# Designing a minibinder against a Cu-Zn superoxide dismutase

This site on the Cu-Zn superoxide dismutase from Eubacteriales poses a problem of mixed chemistry. Its strands and loops present hydrophobic side chains, backbone amides and charges of both signs, so a binder has to cover nonpolar surface while finding partners for the polar groups it buries.

Target sequence: MQNEQAEQNLYETAGAEQTERSERSETRSSVNRFAYMSAEAPALRGELRGSADHPTAEGSIFAYWLDGALYLQAELLGLPPDRVFGFHIHDGIICGSPDSGGASGAFAEAGPHLSLCPEGTWCGRHPYHAGNLPPIISDSDGYAAMEVYIGKALISDYSGKPIILHDMSDDFSTQPSGGSGKRIACGIFTEVL

Starting minibinder, 63 residues: SREEERKKQLKKLKKMIDELDDSDPKIKEKKKSLKKMVELRSNDEYEHMLMSTKFLEILVKKA

Computed backbone of the complex, before any changes:
Amino acid sequence: MQNEQAEQNLYETAGAEQTERSERSETRSSVNRFAYMSAEAPALRGELRGSADHPTAEGSIFAYWLDGALYLQAELLGLPPDRVFGFHIHDGIICGSPDSGGASGAFAEAGPHLSLCPEGTWCGRHPYHAGNLPPIISDSDGYAAMEVYIGKALISDYSGKPIILHDMSDDFSTQPSGGSGKRIACGIFTEVL
Amino acid sequence: SREEERKKQLKKLKKMIDELDDSDPKIKEKKKSLKKMVELRSNDEYEHMLMSTKFLEILVKKA
């Protein structure tokens, strides 16, 4: 099954990760392996809260380092039902204002999408950005769940970064954000101690 | 092989998605997004977002 798509990456590298971190740095972008020792406890947690225009929106996202790969699991609720929303990690350090007033809109201080690559390189483009995530697809109850393995980022790359839900779908081609529109929920990845 | 099983499941998913009744605007939006996710997952050179075929199938069945 595809839940095992990272099988070649997950199960064989995590057990050795701590003692070989410096020797294995060349695998960082395809098999994130070094900062995490436990397959069961999350390394990061983000709590998302909706903008002033979406006060019911909320969610949680967890980041795990499982068997040499970065794994994300998210649940969101209070969403507009039966919709598709863009979902991205951004490169700021705070969410900023939840108010959509002014030209900048809600959560403007979260900054642009997270990219681990220079602008102009292939990995600096959407949808290859380190911050690019699968869309959030809400059901008739306004609930969504998402899981994904990330091949090109470490736990430390996401630590402290804003996570943003957008009000429109991501087309996975338009630069820089896939046409995802306004920011309607935000949270910050924080380390779980 | 695991790779052959993945390719088989992705072909199955493409067919399931194509069969979604997109006369409903809500289903049409979801269908477009799911087609793109399967397309990216089928691209062996795209290594960033690795969604499982099991999870993709759950999303398609809920669409």

All structures and binding outcomes here are computed, and none is measured. Each candidate is made from and compared with the reference, the best design so far. Target residues are always marked as such, and all others belong to the binder.

## 1. H48→S/F55→R

Consider H48→S/F55→R, which is predicted to worsen binding greatly. In the reference, loop residue H48 hydrogen-bonds to the backbone of target H129, A130, N132 and G151, while F55 in helix 3 lies against target A145, M146 and E147. Serine is probably too short to replace histidine, and arginine puts a charge where a nonpolar ring sits. The candidate has no reliable bound structure, and the two effects cannot be separated.

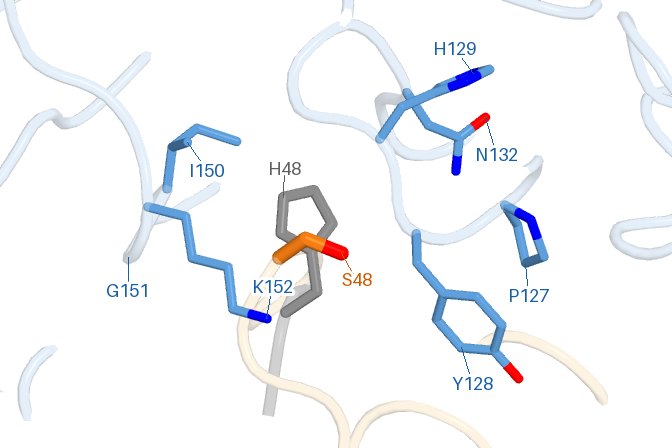
H48→S near target H129, N132 and G151, with the old side chain gray, the new one orange and target residues blue. Only one of the repeated predictions is pictured each time, with dashes for its possible hydrogen bonds; the text goes by what most predictions agree on, which may be fewer bonds.

## 2. R2→H/M49→F

For R2→H/M49→F, the computed result is a gain in binding over the reference. Loop residue M49 touches target N132, L133, P134 and F172; phenylalanine keeps these neighbors and adds target V148. The binder shifts, parting H48 from target I150 and F55 from target A145. Position 2 in helix 1 makes no lasting contact before or after, so the likelier cause is a rigid ring filling a largely nonpolar pocket, though that effect is not isolated. Both mutations carry forward.

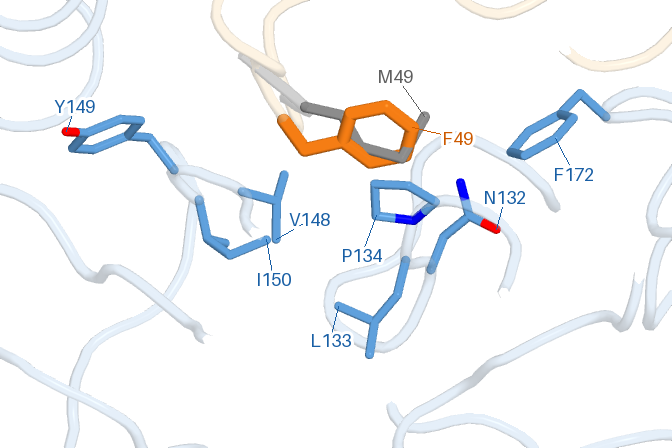
M49→F among target L133, P134, V148 and F172, with the old binder overlaid on the new pose.

## 3. K30→Y/F49→H

Predicted binding after K30→Y/F49→H is sharply reduced. K30 in helix 2 forms a salt bridge with target D82 and a hydrogen bond to the backbone of target S138. The candidate docks differently, with Y30 against target V84 and H49 making no steady contact. Both the lost charge and the more polar ring may contribute.

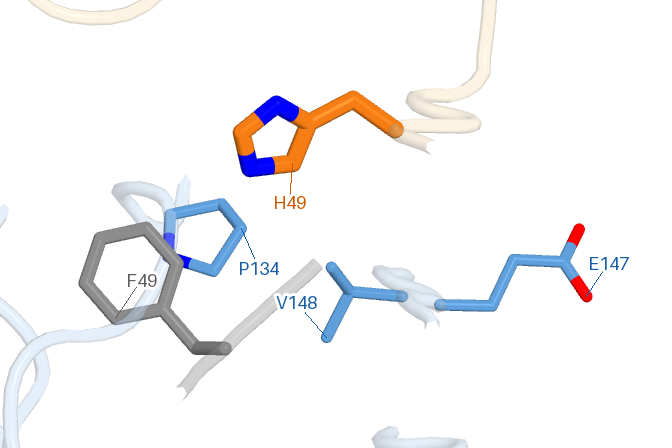
F49→H with target P134, E147 and V148, the old binder overlaid on the new pose.

## 4. K36→E/I58→F

Taken as a pair, K36→E/I58→F appears to disfavor binding strongly in the model. Position 36 in helix 2 still touches target F172 despite its reversed charge. In helix 3, I58 rests on target F34 and A35, whereas F58 finds no stable partner, perhaps because the ring fits poorly. A new contact between K62 and target D139 does not compensate.

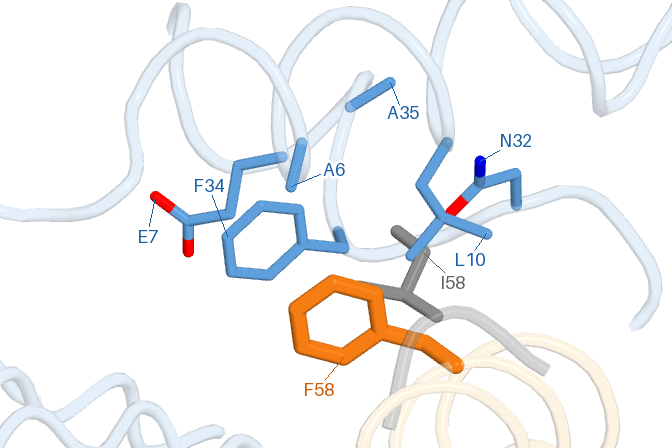
I58→F shown with target N32, F34 and A35.

## 5. D44→W/E47→R

Consider D44→W/E47→R, which is expected to weaken binding. Loop position 44 has no steady contact in either form. Nearby, E47 forms a salt bridge with target K152, which the like-charged R47 only grazes. Hydrogen bonds from Y46 to target N132 and from H48 to the target H129 backbone also disappear, suggesting a disturbed binder loop.

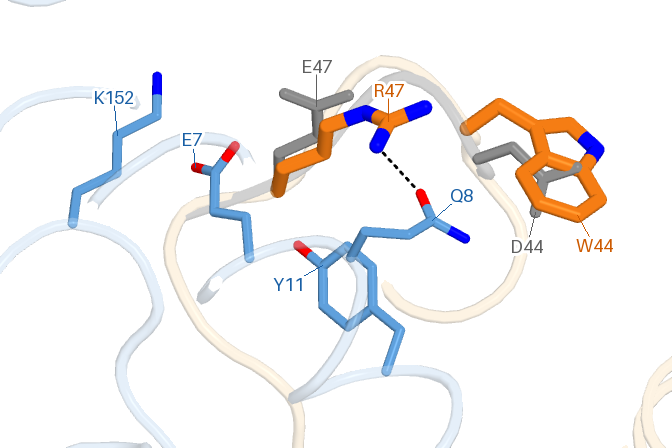
D44→W/E47→R shown with target Q8, Y11 and K152.

## 6. E29→V/E47→A

For E29→V/E47→A, the predicted result is a large loss relative to the reference. The salt bridges from E29 in helix 2 to target R83 and from E47 to target K152 both go. The binder shifts, placing V29 against target D139, Y143, A144 and A145, while K26, K30 and S33 lose contacts. E29 may help hold helix 2 in register.

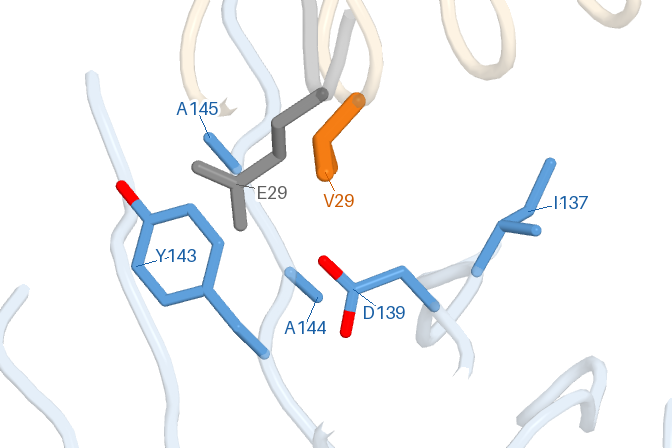
E29→V beside target D139, Y143 and A145, with the old binder overlaid on the new pose.

## 7. Y46→G/F55→E

Computed binding after Y46→G/F55→E is greatly reduced, and no dependable complex emerges. Loop residue Y46 normally lies against target P127 and Y128, hydrogen-bonding to target N132 and the target P127 backbone. Glycine removes that side chain and probably loosens the loop. Glutamate at 55 would replace a ring that touches target F34, M146 and E147 with a charge the last could repel.

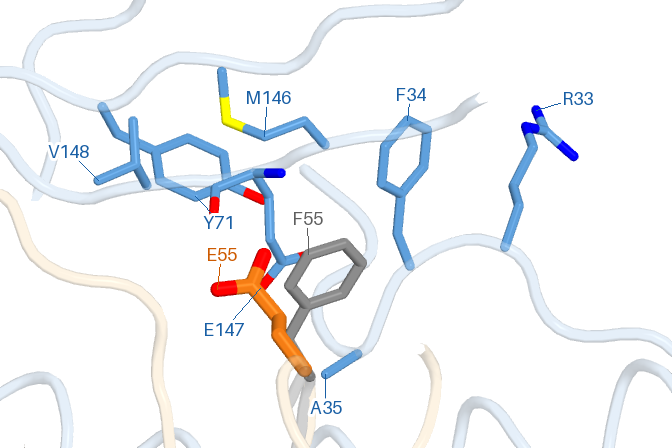
F55→E near target F34, M146 and E147, with the candidate overlaid on the reference pose.

## 8. F49→H/S52→M

Taken together, F49→H/S52→M appears strongly unfavorable to modelled binding. The candidate cannot be placed with confidence, so any explanation rests on the reference. There, loop residue S52 only brushes target Q18, A35 and E147, while F49 occupies its pocket. A polar ring at 49 is the likelier problem, though the bulk of methionine may also matter.

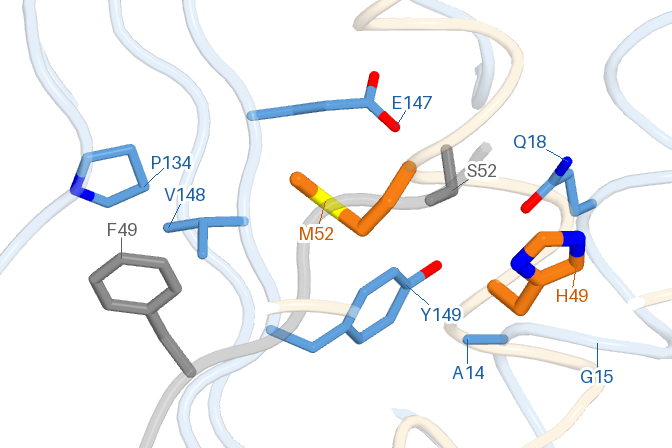
F49→H/S52→M near target Q18, P134, E147 and V148, with the candidate overlaid on the reference pose.

## 9. K30→E/F49→N

Consider K30→E/F49→N, which makes predicted binding much worse. Glutamate would face target D82 with a like charge in place of a salt bridge, and asparagine offers little nonpolar surface to target L133, P134 and F172. Without a reliable pose, both explanations remain inferences.

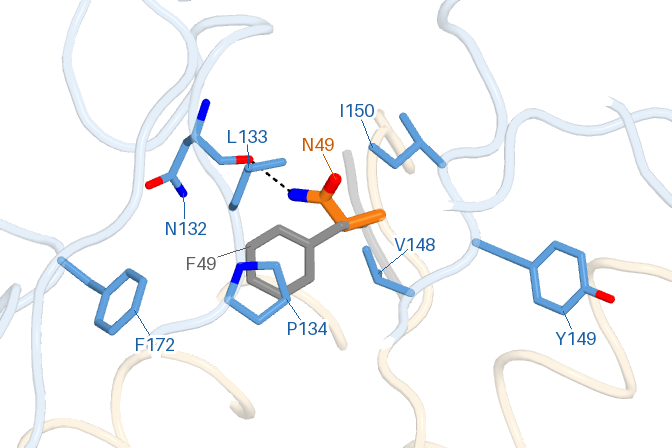
F49→N shown with target L133, P134, V148 and F172.

## 10. K26→E/S52→T

For K26→E/S52→T, computed binding falls far below the reference. K26 in helix 2 pairs with target D82, and E26 stays close to that acid, probably repelling it. E29 also trades its salt bridge with target R83 for a hydrogen bond to target S169. Position 52 remains at the fringe of the interface, so the charge reversal is the more plausible cause.

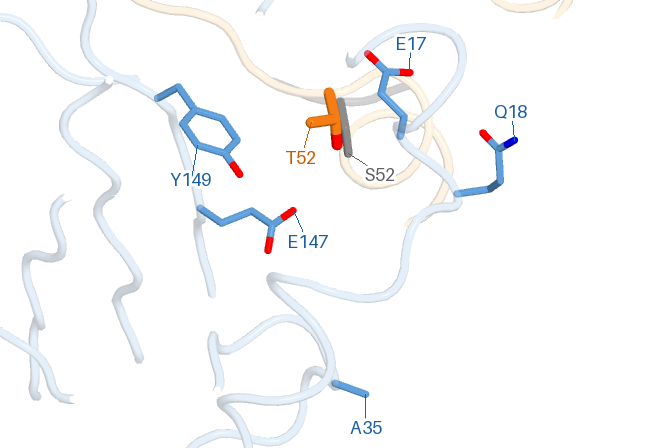
S52→T shown with target Q18, A35 and E147.

## 11. K26→Y/I58→V

Modelled binding after K26→Y/I58→V is much weaker. Tyrosine touches target D82 and R83 but cannot form a salt bridge, and the shorter valine loses hold of target F34 and A35. As the binder shifts, K30 also separates from target D82 and S138. Contact without positive charge seems insufficient at 26, although the loss at 58 may share the blame.

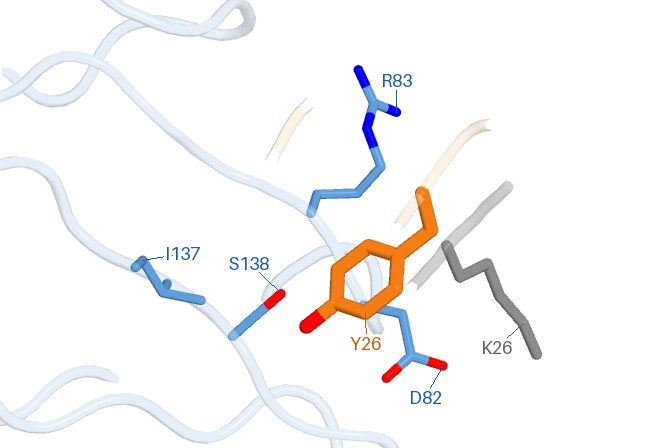
K26→Y beside target D82 and R83.

## 12. E47→D/L50→H

Taken as a pair, E47→D/L50→H appears to favor binding in the prediction. The shorter D47 touches target K152 but loses the salt bridge. Loop position 50 gives up contact with target Y11 and keeps its backbone hydrogen bond with target Y149, a bond that needs no particular side chain. Y46 loses its hydrogen bond to target N132. These contacts do not explain the gain. Both mutations enter the reference.

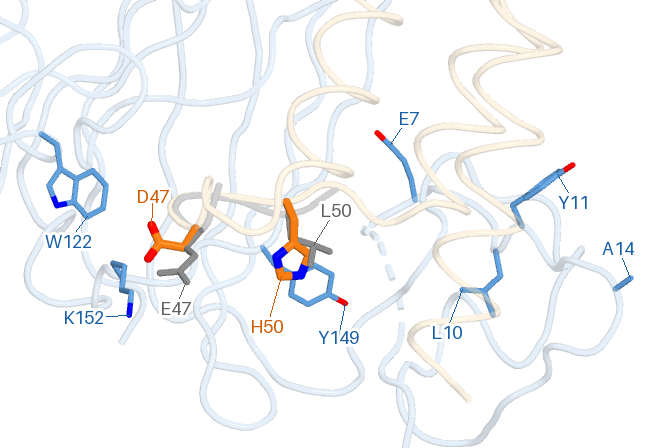
E47→D/L50→H shown with target Y11, Y149 and K152.

## 13. S33→N/F49→N

Consider S33→N/F49→N, which is predicted to weaken binding severely. Position 33 in helix 2 stays against target V84. N49 abandons target L133, P134, V148 and F172 and hydrogen-bonds to the backbone of target A130, N132 and G151. It may compete with H48, which loses its bond to target A130; E29 and Y46 also lose hydrogen bonds. The new polar contacts apparently cannot replace the ring's packing.

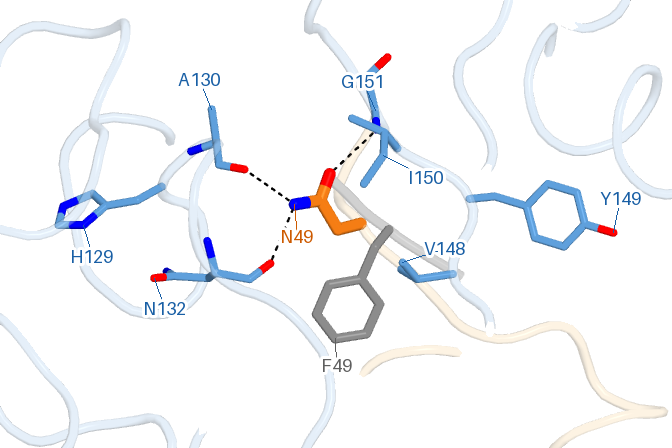
F49→N beside target A130, N132, I150 and G151.

## 14. F55→E/I58→N

For F55→E/I58→N, the modelled result is a loss relative to the reference. F55 spans target F34, A35, A145, M146 and E147, while E55 retains only the last, a like charge. N58 loses isoleucine's contact with target A35, and the salt bridge from K62 to target D139 breaks. Helix 3 seems to need its nonpolar face.

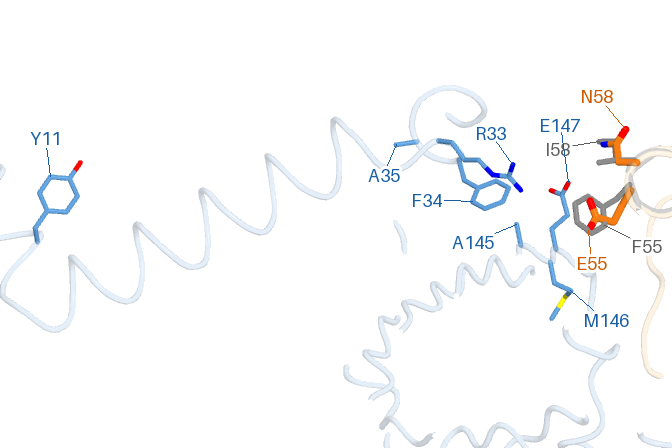
F55→E/I58→N shown with target F34, A35, M146 and E147.

## 15. D47→K/F55→Q

Expected binding after D47→K/F55→Q is reduced. K47 still touches target K152, though both are now positive. Q55 keeps only target E147. Since glutamine is neutral, this suggests that lost nonpolar packing matters at 55 even without repulsion, but the charge reversal at 47 may also contribute.

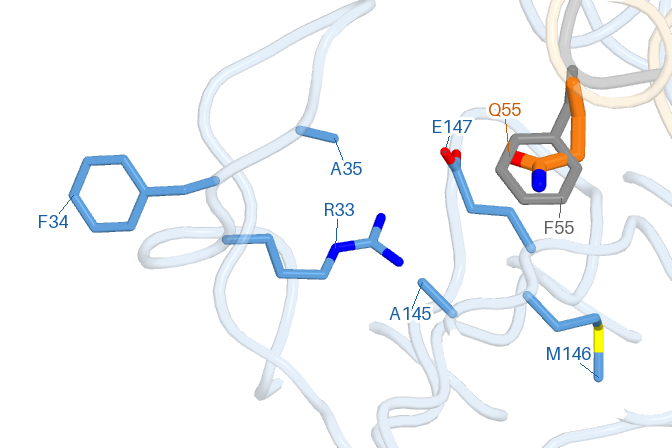
F55→Q shown with target F34, A145, M146 and E147.

## 16. K36→Y/L40→I

Taken together, K36→Y/L40→I appears to disfavor computed binding. Both helix 2 positions touch target F172 in the reference. Tyrosine maintains contact, while isoleucine, branched nearer the backbone than leucine, does not, perhaps for lack of reach. E29 loses its hydrogen bond to the target V84 backbone. Added contacts from Y46 to target N132 and from F49 to target I150 do not offset the losses.

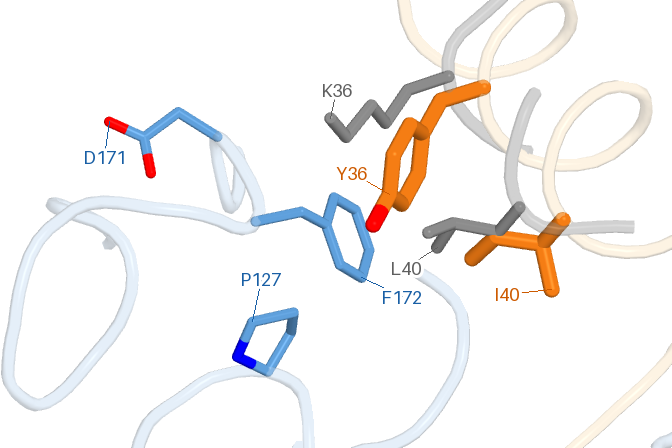
K36→Y/L40→I shown with target P127, D171 and F172.

## What this target wants

The best design is candidate 12, which carries R2→H/E47→D/M49→F/L50→H and is predicted to bind better than the start, with a confidently modelled interface.

Final sequence: SHEEERKKQLKKLKKMIDELDDSDPKIKEKKKSLKKMVELRSNDEYDHFHMSTKFLEILVKKA

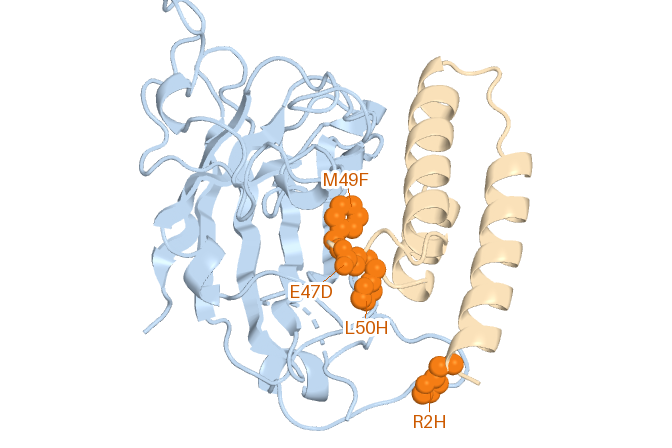
The final complex, with the target pale blue, the binder pale orange and side chains that differ from the start as orange spheres.

Because the mutations come in pairs, preferences at single positions are inferred. In the binder loop, the predictions favor phenylalanine at 49, against target L133, P134, V148 and F172. Beside it, Y46 and H48 supply rings that both pack and hydrogen-bond, and the backbone at 50 pairs with target Y149. An acid is favored at 47, though a salt bridge there is not required.

On helix 2, the predictions favor complementary charges: lysines at 26 and 30 for target D82, and glutamate at 29 for target R83. L34, M37 and L40 cover the nonpolar surface from target I137 to target F172. On helix 3, they favor phenylalanine at 55 and isoleucine at 58.

The changes to avoid, by these predictions, are polar side chains at 49 or 55, small ones at 46 or 48, positive charge at 47, and lost or reversed charges at 26, 29 or 30. Shape seems to count too, since even the hydrophobic replacements tried at 40 and 58 lose contact with the target.